# Editing a nanobody against a Virgibacillus exonuclease domain-containing protein

The target was an exonuclease domain-containing protein from Virgibacillus.

Target sequence: MFVSIDFETANEKRSSPCAVGIVIANETDIIDEYYSLIHPLAEFRSMNINIHGITPKQVEDAPTFAELWPKLYQYLSRM

Starting nanobody, numbered sequentially along the chain: EVQLVESGGGLVQAGGSLRLSCAASGFSISNYNATWYRQAPGKEREWVAAITYKSDPDYADSVKGRFTISRDNSKNTVYLQMNSLKPEDTAVYYCNVRAVRRGRYGDSYWGQGTQVTVSS

Here is the predicted structure of the unmutated complex.
């Protein structure tokens, strides 16, 4: 069983997450998936939008990472 | 069975207009953000216009004031109205949708693209 965690970022800084995806899987099956947009509290670069398609307006109502953290913590702590 | 199909491309003279459609089947776009991209030969893919599930639009600088993105959830379709077309708008236009709901893996679907050619 393994966990894959991927972030998209608004700009070149690692402190600018704008989305997170989590996949929990075994060797044959996906057991669970989690996805959320994140308000990065940072400017978006056009190059980043070209890669992932997430724009400033898409995240206006999204939680910040700090607001999302309790759910992520519970998700990961079930291990 | 899940499909996203672009249509409405074609050949048009500079200054002309086209309306692209991106029709979804096998799922509802109601909870999806949508983005139009384009890719010209030998160039990297670039975003053009995006619209949230709440119908809030956003545009790349190169198309602001000329292009209008919209959606009609009752028809399960996203639109791109392209006015004042320029030769530099020549590209294959792709539609992408991405889920916005928490607690689900964010599905992302792409269409196969529709060619837009703007002659001078």
């Amino acid at each position: 069983m393994f966990v894959s965690i991927d972030f998209e970022t608004a700009n070149e800084k690692r402190s600018s997450p704008c989305a997170v995806g989590i996949v929990i899987a075994n060797e044959t099956d996906i057991i669970d998936e989690y996805y959320s947009l994140i308000h990065p509290l940072a400017e978006f670069r056009s190059m980043n939008i070209n890669i992932h398609g997430i724009t400033p307006k898409q995240v206006e109502d999204a939680p910040t990472f700090a607001e999302l953290w309790p759910k992520l913590y519970q998700y990961l702590s079930r291990m | 069975e899940v499909q996203l199909v672009e249509s409405g491309g074609g050949l048009v003279q500079a200054g002309g207009s086209l309306r692209l459609s991106c029709a979804a089947s096998g799922f509802s776009i109601s909870n999806y953000n949508a983005t139009w991209y384009r890719q010209a030969p030998g160039k990297e893919r670039e975003w053009v216009a995006a619209i949230t599930y709440k119908s809030d639009p956003d545009y790349a600088d190169s198309v602001k004031g000329r292009f209008t993105i919209s959606r009609d959830n009752s028809k399960n379709t996203v639109y791109l109205q392209m006015n004042s077309l320029k030769p530099e708008d020549t590209a294959v236009y792709y539609c992408n949708v991405r889920a916005v709901r928490r607690g689900r893996y964010g599905d992302s679907y792409w269409g196969q693209g529709t060619q837009v050619t703007v002659s001078s």

All structures and binding outcomes described here were predicted by computer, not measured.

## Side chains in the CDR loops

The first variant carried D58I in the binder's CDR2 and was expected to be a weaker binder than the starting design. The edit exchanged a carboxylate for a branched hydrocarbon, but neither design could be placed reliably on the target, so contacts offered no explanation. The start remained the reference, the best design so far and the basis for the next variant.

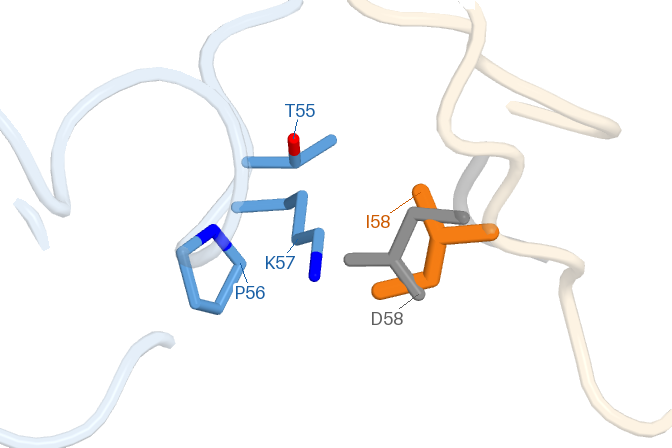
D58I is shown near target T55, P56 and K57, with the old side chain gray, the new one orange and target residues blue. Here and below, any dashes link polar atoms that lie close in one sampled model; the text counts only contacts that most of the models share.

Pairing A50Y in CDR2 with R102Q in CDR3 also gave a weaker predicted binder. One edit added a large ring and the other removed a positive charge. With the binding mode still unresolved, neither could be singled out, and both were dropped.

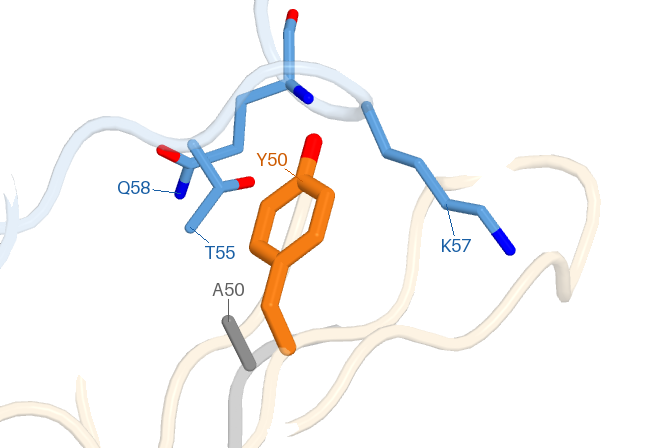
A50Y is shown with target T55, K57 and Q58.

The next variant combined D58E in CDR2 with A99S and Y105R in CDR3, and was expected to be a far stronger binder. A well-defined complex emerged. Binder E58 hydrogen-bonded to target T55 and the backbone of target K57, and rested against that lysine. Binder R105 lay against target Y35, while binder S99 had no lasting contact. Glutamate's extra reach may have helped, although this variant could not divide the credit. All three edits entered the reference.

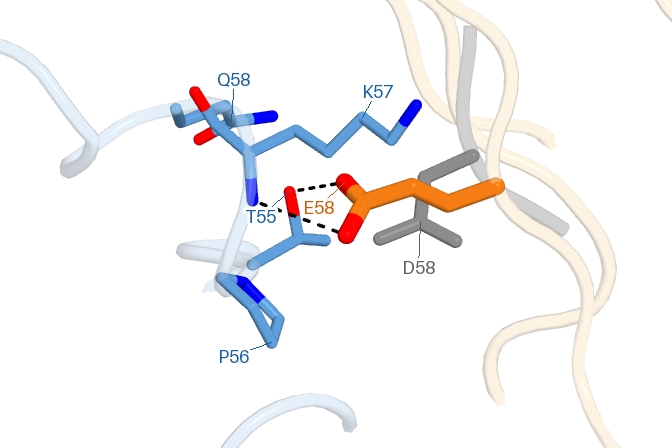
D58E is shown beside target T55, P56, K57 and Q58.

With E58W alone, the nanobody was predicted to be a much weaker binder. The glutamate's hydrogen bonds to target T55 and K57 gave way to an uncertain binding mode. A carboxylate readily accepts hydrogen bonds from hydroxyls and backbone amides, a role that the bulky indole of tryptophan probably could not fill.

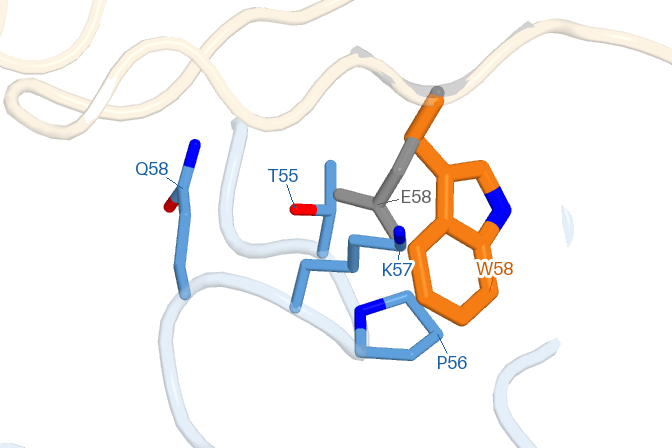
E58W is overlaid on the earlier design's pose, beside target T55, P56, K57 and Q58.

T35A in CDR1 and T52R in CDR2 together produced a far weaker expected binder. In the reference, binder T35 grazed target G53 and Q58, and binder T52 sat against target K57 and Q58. The variant had no dependable placement. Arginine may have crowded the site and repelled the target lysine, but losing the threonine at binder position 35 could also have mattered.

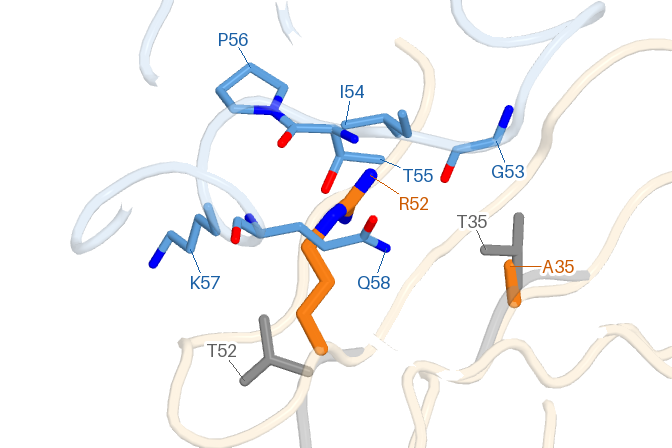
T52R and T35A are overlaid on the earlier design's pose, along target G53 through Q58.

## Basic residues of CDR2 and CDR3

K54I, in CDR2, was expected to make the nanobody a weaker binder. Binder K54 had formed a salt bridge with target D61, whereas the uncharged isoleucine found no consistent partner. Loss of that charge pair was the likely cost.

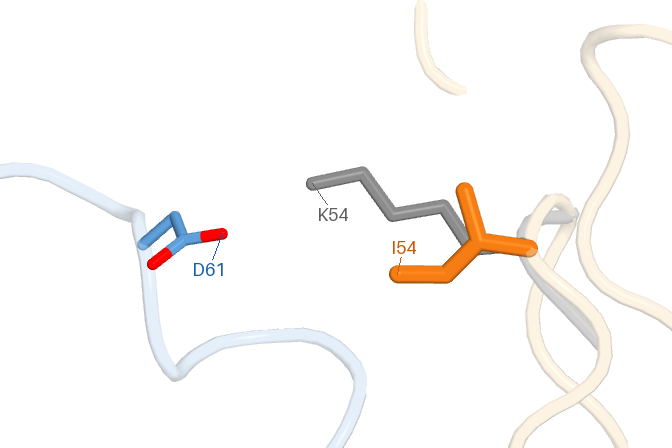
K54I is shown with target D61.

A polar edit at the same position, K54N, likewise yielded a weaker predicted binder. Asparagine made no persistent contact, and a new salt bridge between binder D56 and target K57 did not make up the difference. The two variants suggested that lysine's charge and reach toward target D61 mattered more than polarity alone, and K54 stayed in the reference.

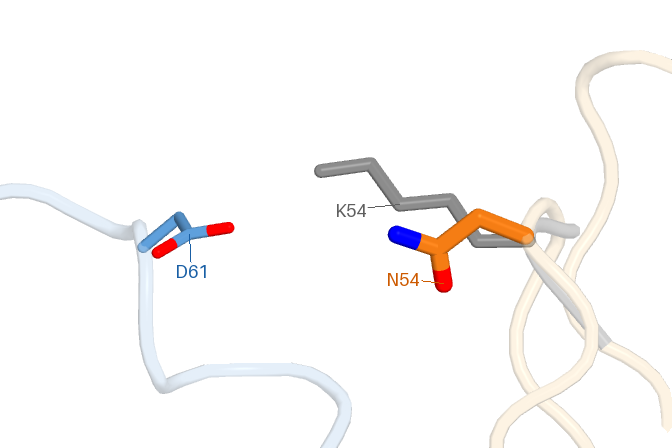
K54N is shown with target D61.

In CDR3, R104N was predicted to give a weaker binder. The arginine had no stable target partner in the reference, while the asparagine brushed target Y35 and binder W47 gained packing against target T55. These contacts did not explain the decline, and the edit was discarded.

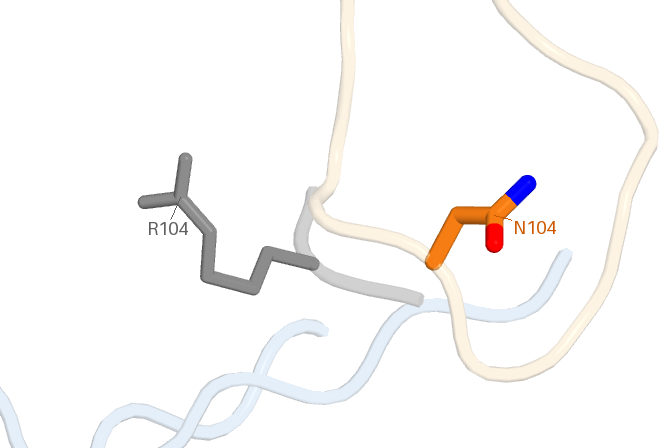
R104N is shown with the old binder overlaid on the new pose and no target residue close enough to draw.

## CDR1 and the base of CDR3

The variant carrying N33Y and T35P was expected to be a much weaker binder. Binder N33 had rested on target Q58, with binder T35 lightly touching target G53 and Q58, but the edited nanobody could not be positioned with confidence. Proline lacks a backbone hydrogen-bond donor and may have distorted its strand, though the larger tyrosine could have contributed too.

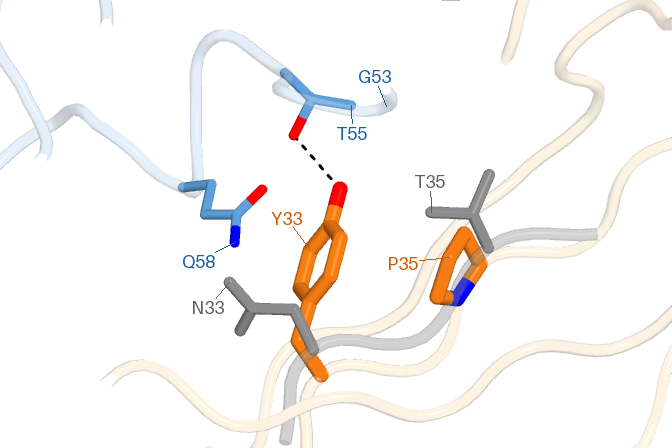
N33Y and T35P are shown near target G53, T55 and Q58.

N96D, at the base of CDR3, gave a stronger expected binder and was carried into the reference. The asparagine had made no regular target contact, and the aspartate only grazed target H52. The clearer changes were new hydrogen bonds in CDR1: binder N33 to the backbone of target Q58, the backbone of binder A34 to target Q58, and binder T35 to the backbone of target G53. The added charge may therefore have acted indirectly, by settling the neighboring loop against the target.

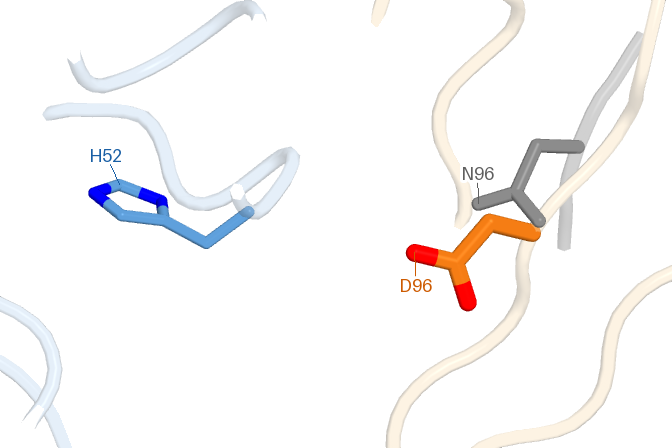
N96D is shown beside target H52.

T35Q was predicted to turn this reference into a far weaker binder. Glutamine kept the packing against target G53 and a hydrogen bond to target Q58, but lost threonine's bond to the target G53 backbone. Elsewhere, binder A34 lost its bond to target Q58, binder R45 its bond to the target N50 backbone, and binder A50 its packing against target T55. The longer side chain apparently fitted poorly where the two proteins approached closely.

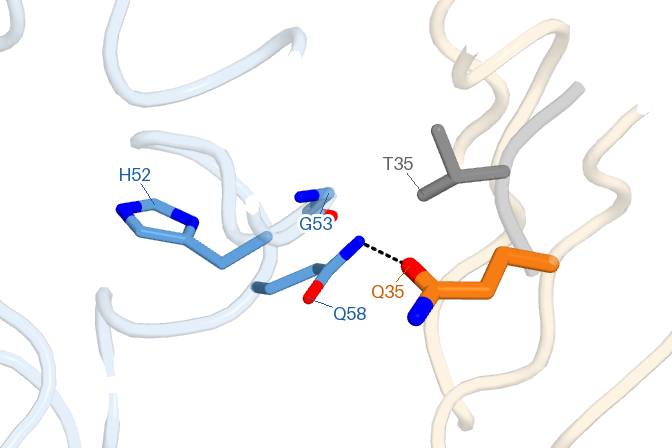
T35Q is shown with target H52, G53 and Q58.

## Charged and polar positions across the three loops

R105Y restored the starting residue in CDR3, and the result was expected to be a much weaker binder. Arginine had lightly touched target E33, whereas tyrosine skimmed target E8 and Y35. Binder N33 and A34 lost their hydrogen bonds to target Q58, and binder A50 lost contact with target T55. This reversal isolated the value of R105, whose positive charge may have helped orient the nanobody near an acidic part of the target.

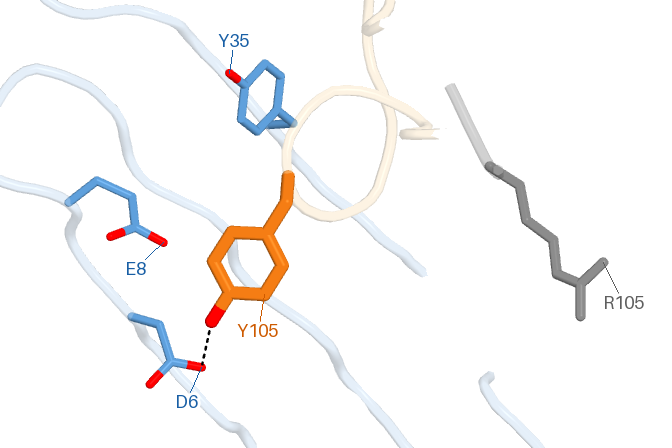
R105Y is shown near target D6, E8 and Y35, with the old binder overlaid on the new pose.

Together, N33F, S55G and E58D made a weaker predicted binder. Phenylalanine lay against target L37 and Q58 but lacked asparagine's hydrogen bond to the target Q58 backbone. Aspartate preserved glutamate's bonds to target T55 and K57, and binder position 55 had no steady partner in either form. Binder W47 gained contacts with target S46, as did binder D56 with target K57, but binder A34 lost its bond to target Q58 and binder T35 its hold on target G53. The loosened CDR1 network was a plausible cause, though no single edit could be blamed.

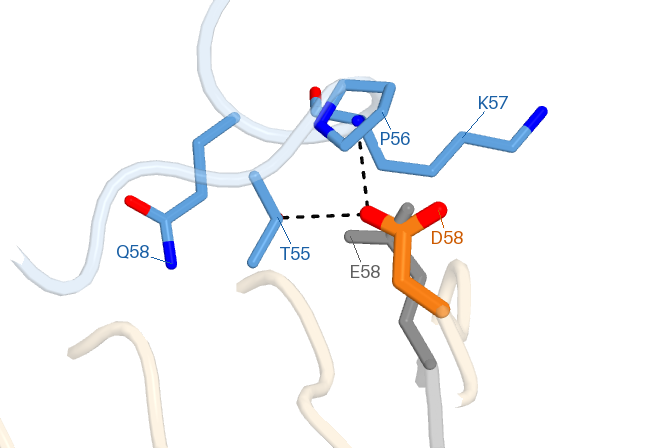
E58D is shown beside target T55, P56, K57 and Q58.

A variant with E58W, R98D and D107M was expected to be a far weaker binder. No reliable complex remained. In the reference, binder R98 had hydrogen-bonded to target Y35 and the target H52 backbone while packing against target Y35 and I54, and binder D107 had no lasting contact. Reversing the charge at position 98 may have hurt, but E58W, which removed the carboxylate facing target T55 and K57, had already been very damaging alone.

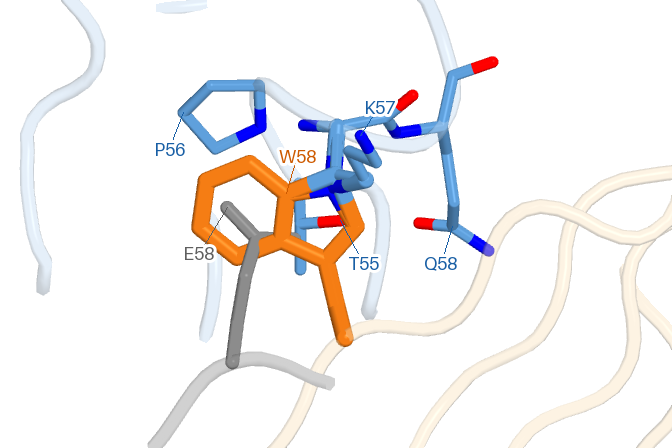
E58W is shown with target T55, P56, K57 and Q58.

The adjacent CDR1 edits N33H and A34S were predicted to make a stronger binder, and both joined the reference. Histidine retained the packing against target Q58 and the hydrogen bond to its backbone, while serine kept the bond from the binder backbone to that glutamine. The gains lay elsewhere: the backbone of binder I51 bonded to target Q58, and binder R98 added packing and a hydrogen bond to the backbone of target G53. The pair seemed to refine the existing fit, although their separate contributions were unknown.

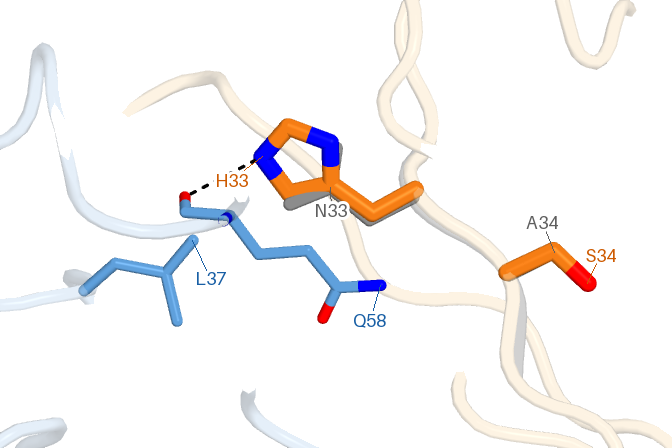
N33H and A34S are shown near target L37 and Q58.

Combining T52Y with E58S in CDR2 gave a much weaker expected binder. Binder T52 had fitted against target K57 and Q58, and binder E58 had bonded to target T55 and K57, but the variant had no trustworthy placement. Tyrosine may have been too large, serine too short to replace the carboxylate, or both.

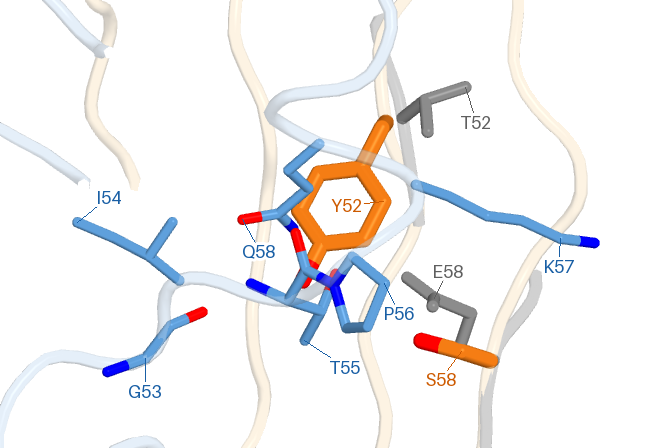
T52Y and E58S are overlaid on the earlier design's pose, along target G53 through Q58.

With R98E in CDR3, the design was expected to be a far weaker binder. Arginine had hydrogen-bonded to target Q58 and the backbones of target H52 and G53, while lying against target G53 and I54. With glutamate, the binding mode became uncertain. Arginine can donate hydrogen bonds to backbone carbonyls and a carboxylate cannot, which probably explained the loss.

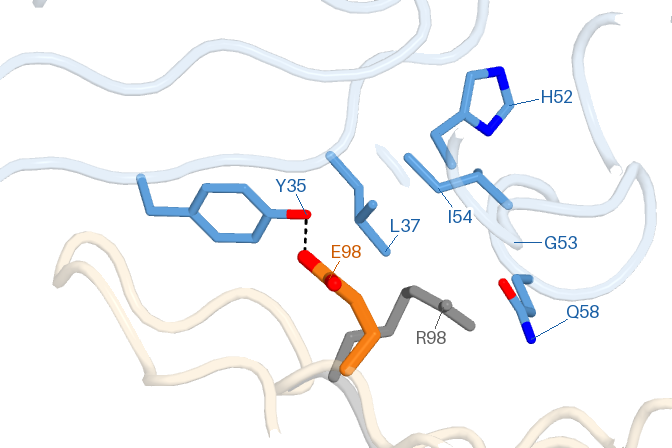
R98E is shown among target Y35, L37, H52, G53, I54 and Q58.

E58W, now made in the reference containing H33, S34 and D96, again produced a much weaker predicted binder. Glutamate had still been bonded to target T55 and K57, and tryptophan again left the complex unresolved. The added contacts elsewhere evidently could not compensate, so the glutamate was retained.

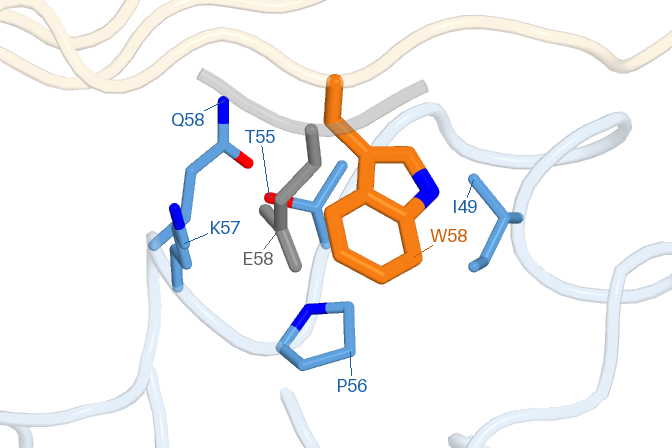
E58W is shown near target I49, T55, P56, K57 and Q58.

## The interface as a whole

The best design carried N33H, A34S, D58E, N96D, A99S and Y105R, and was expected to be a far stronger binder than the start.

Final sequence: EVQLVESGGGLVQAGGSLRLSCAASGFSISNYHSTWYRQAPGKEREWVAAITYKSDPEYADSVKGRFTISRDNSKNTVYLQMNSLKPEDTAVYYCDVRSVRRGRRGDSYWGQGTQVTVSS

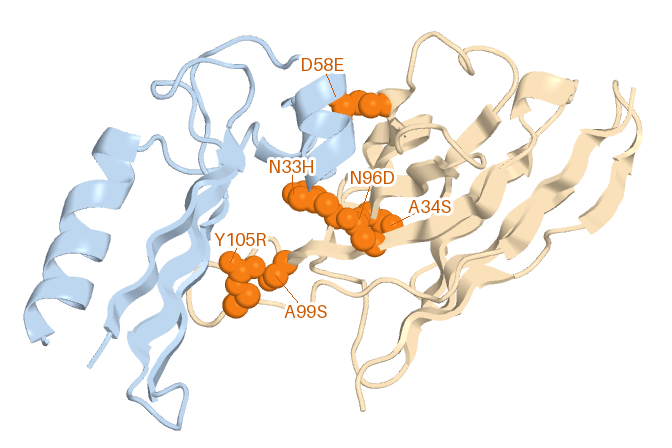
The final complex is shown with the target pale blue, the binder pale orange and side chains that differ from the start as orange spheres.

The predictions favored a largely polar grip on the target stretch from I49 to Q58, including much of its backbone. Target Q58 was central, forming hydrogen bonds with binder H33, S34, T35, I51 and R98. The binder's framework residues Y37, R45 and W47, which were never edited, engaged the earlier part of that stretch.

The clearest predicted preferences on the binder were a carboxylate at 58 facing target T55 and K57, a compact threonine at 35 beside target G53, and arginine at 98 to donate hydrogen bonds to the target backbone. Aspartate at 96 was favored despite little direct contact, as was the pairing of H33 with S34. So were the binder's basic residues R104 and R105, which met target D32 and E33 in the final complex, and K54, although its salt bridge to target D61 appeared only in an earlier reference.

The predictions disfavored tryptophan at binder position 58, glutamine at 35, a negative charge at 98, and the neutral replacements tried at 54, 104 and 105. Large residues at 52 and phenylalanine or tyrosine at 33 also fared poorly, but only in combination with other edits. Overall, the modelled site favored polar side chains of suitable length and charge over added hydrophobic bulk.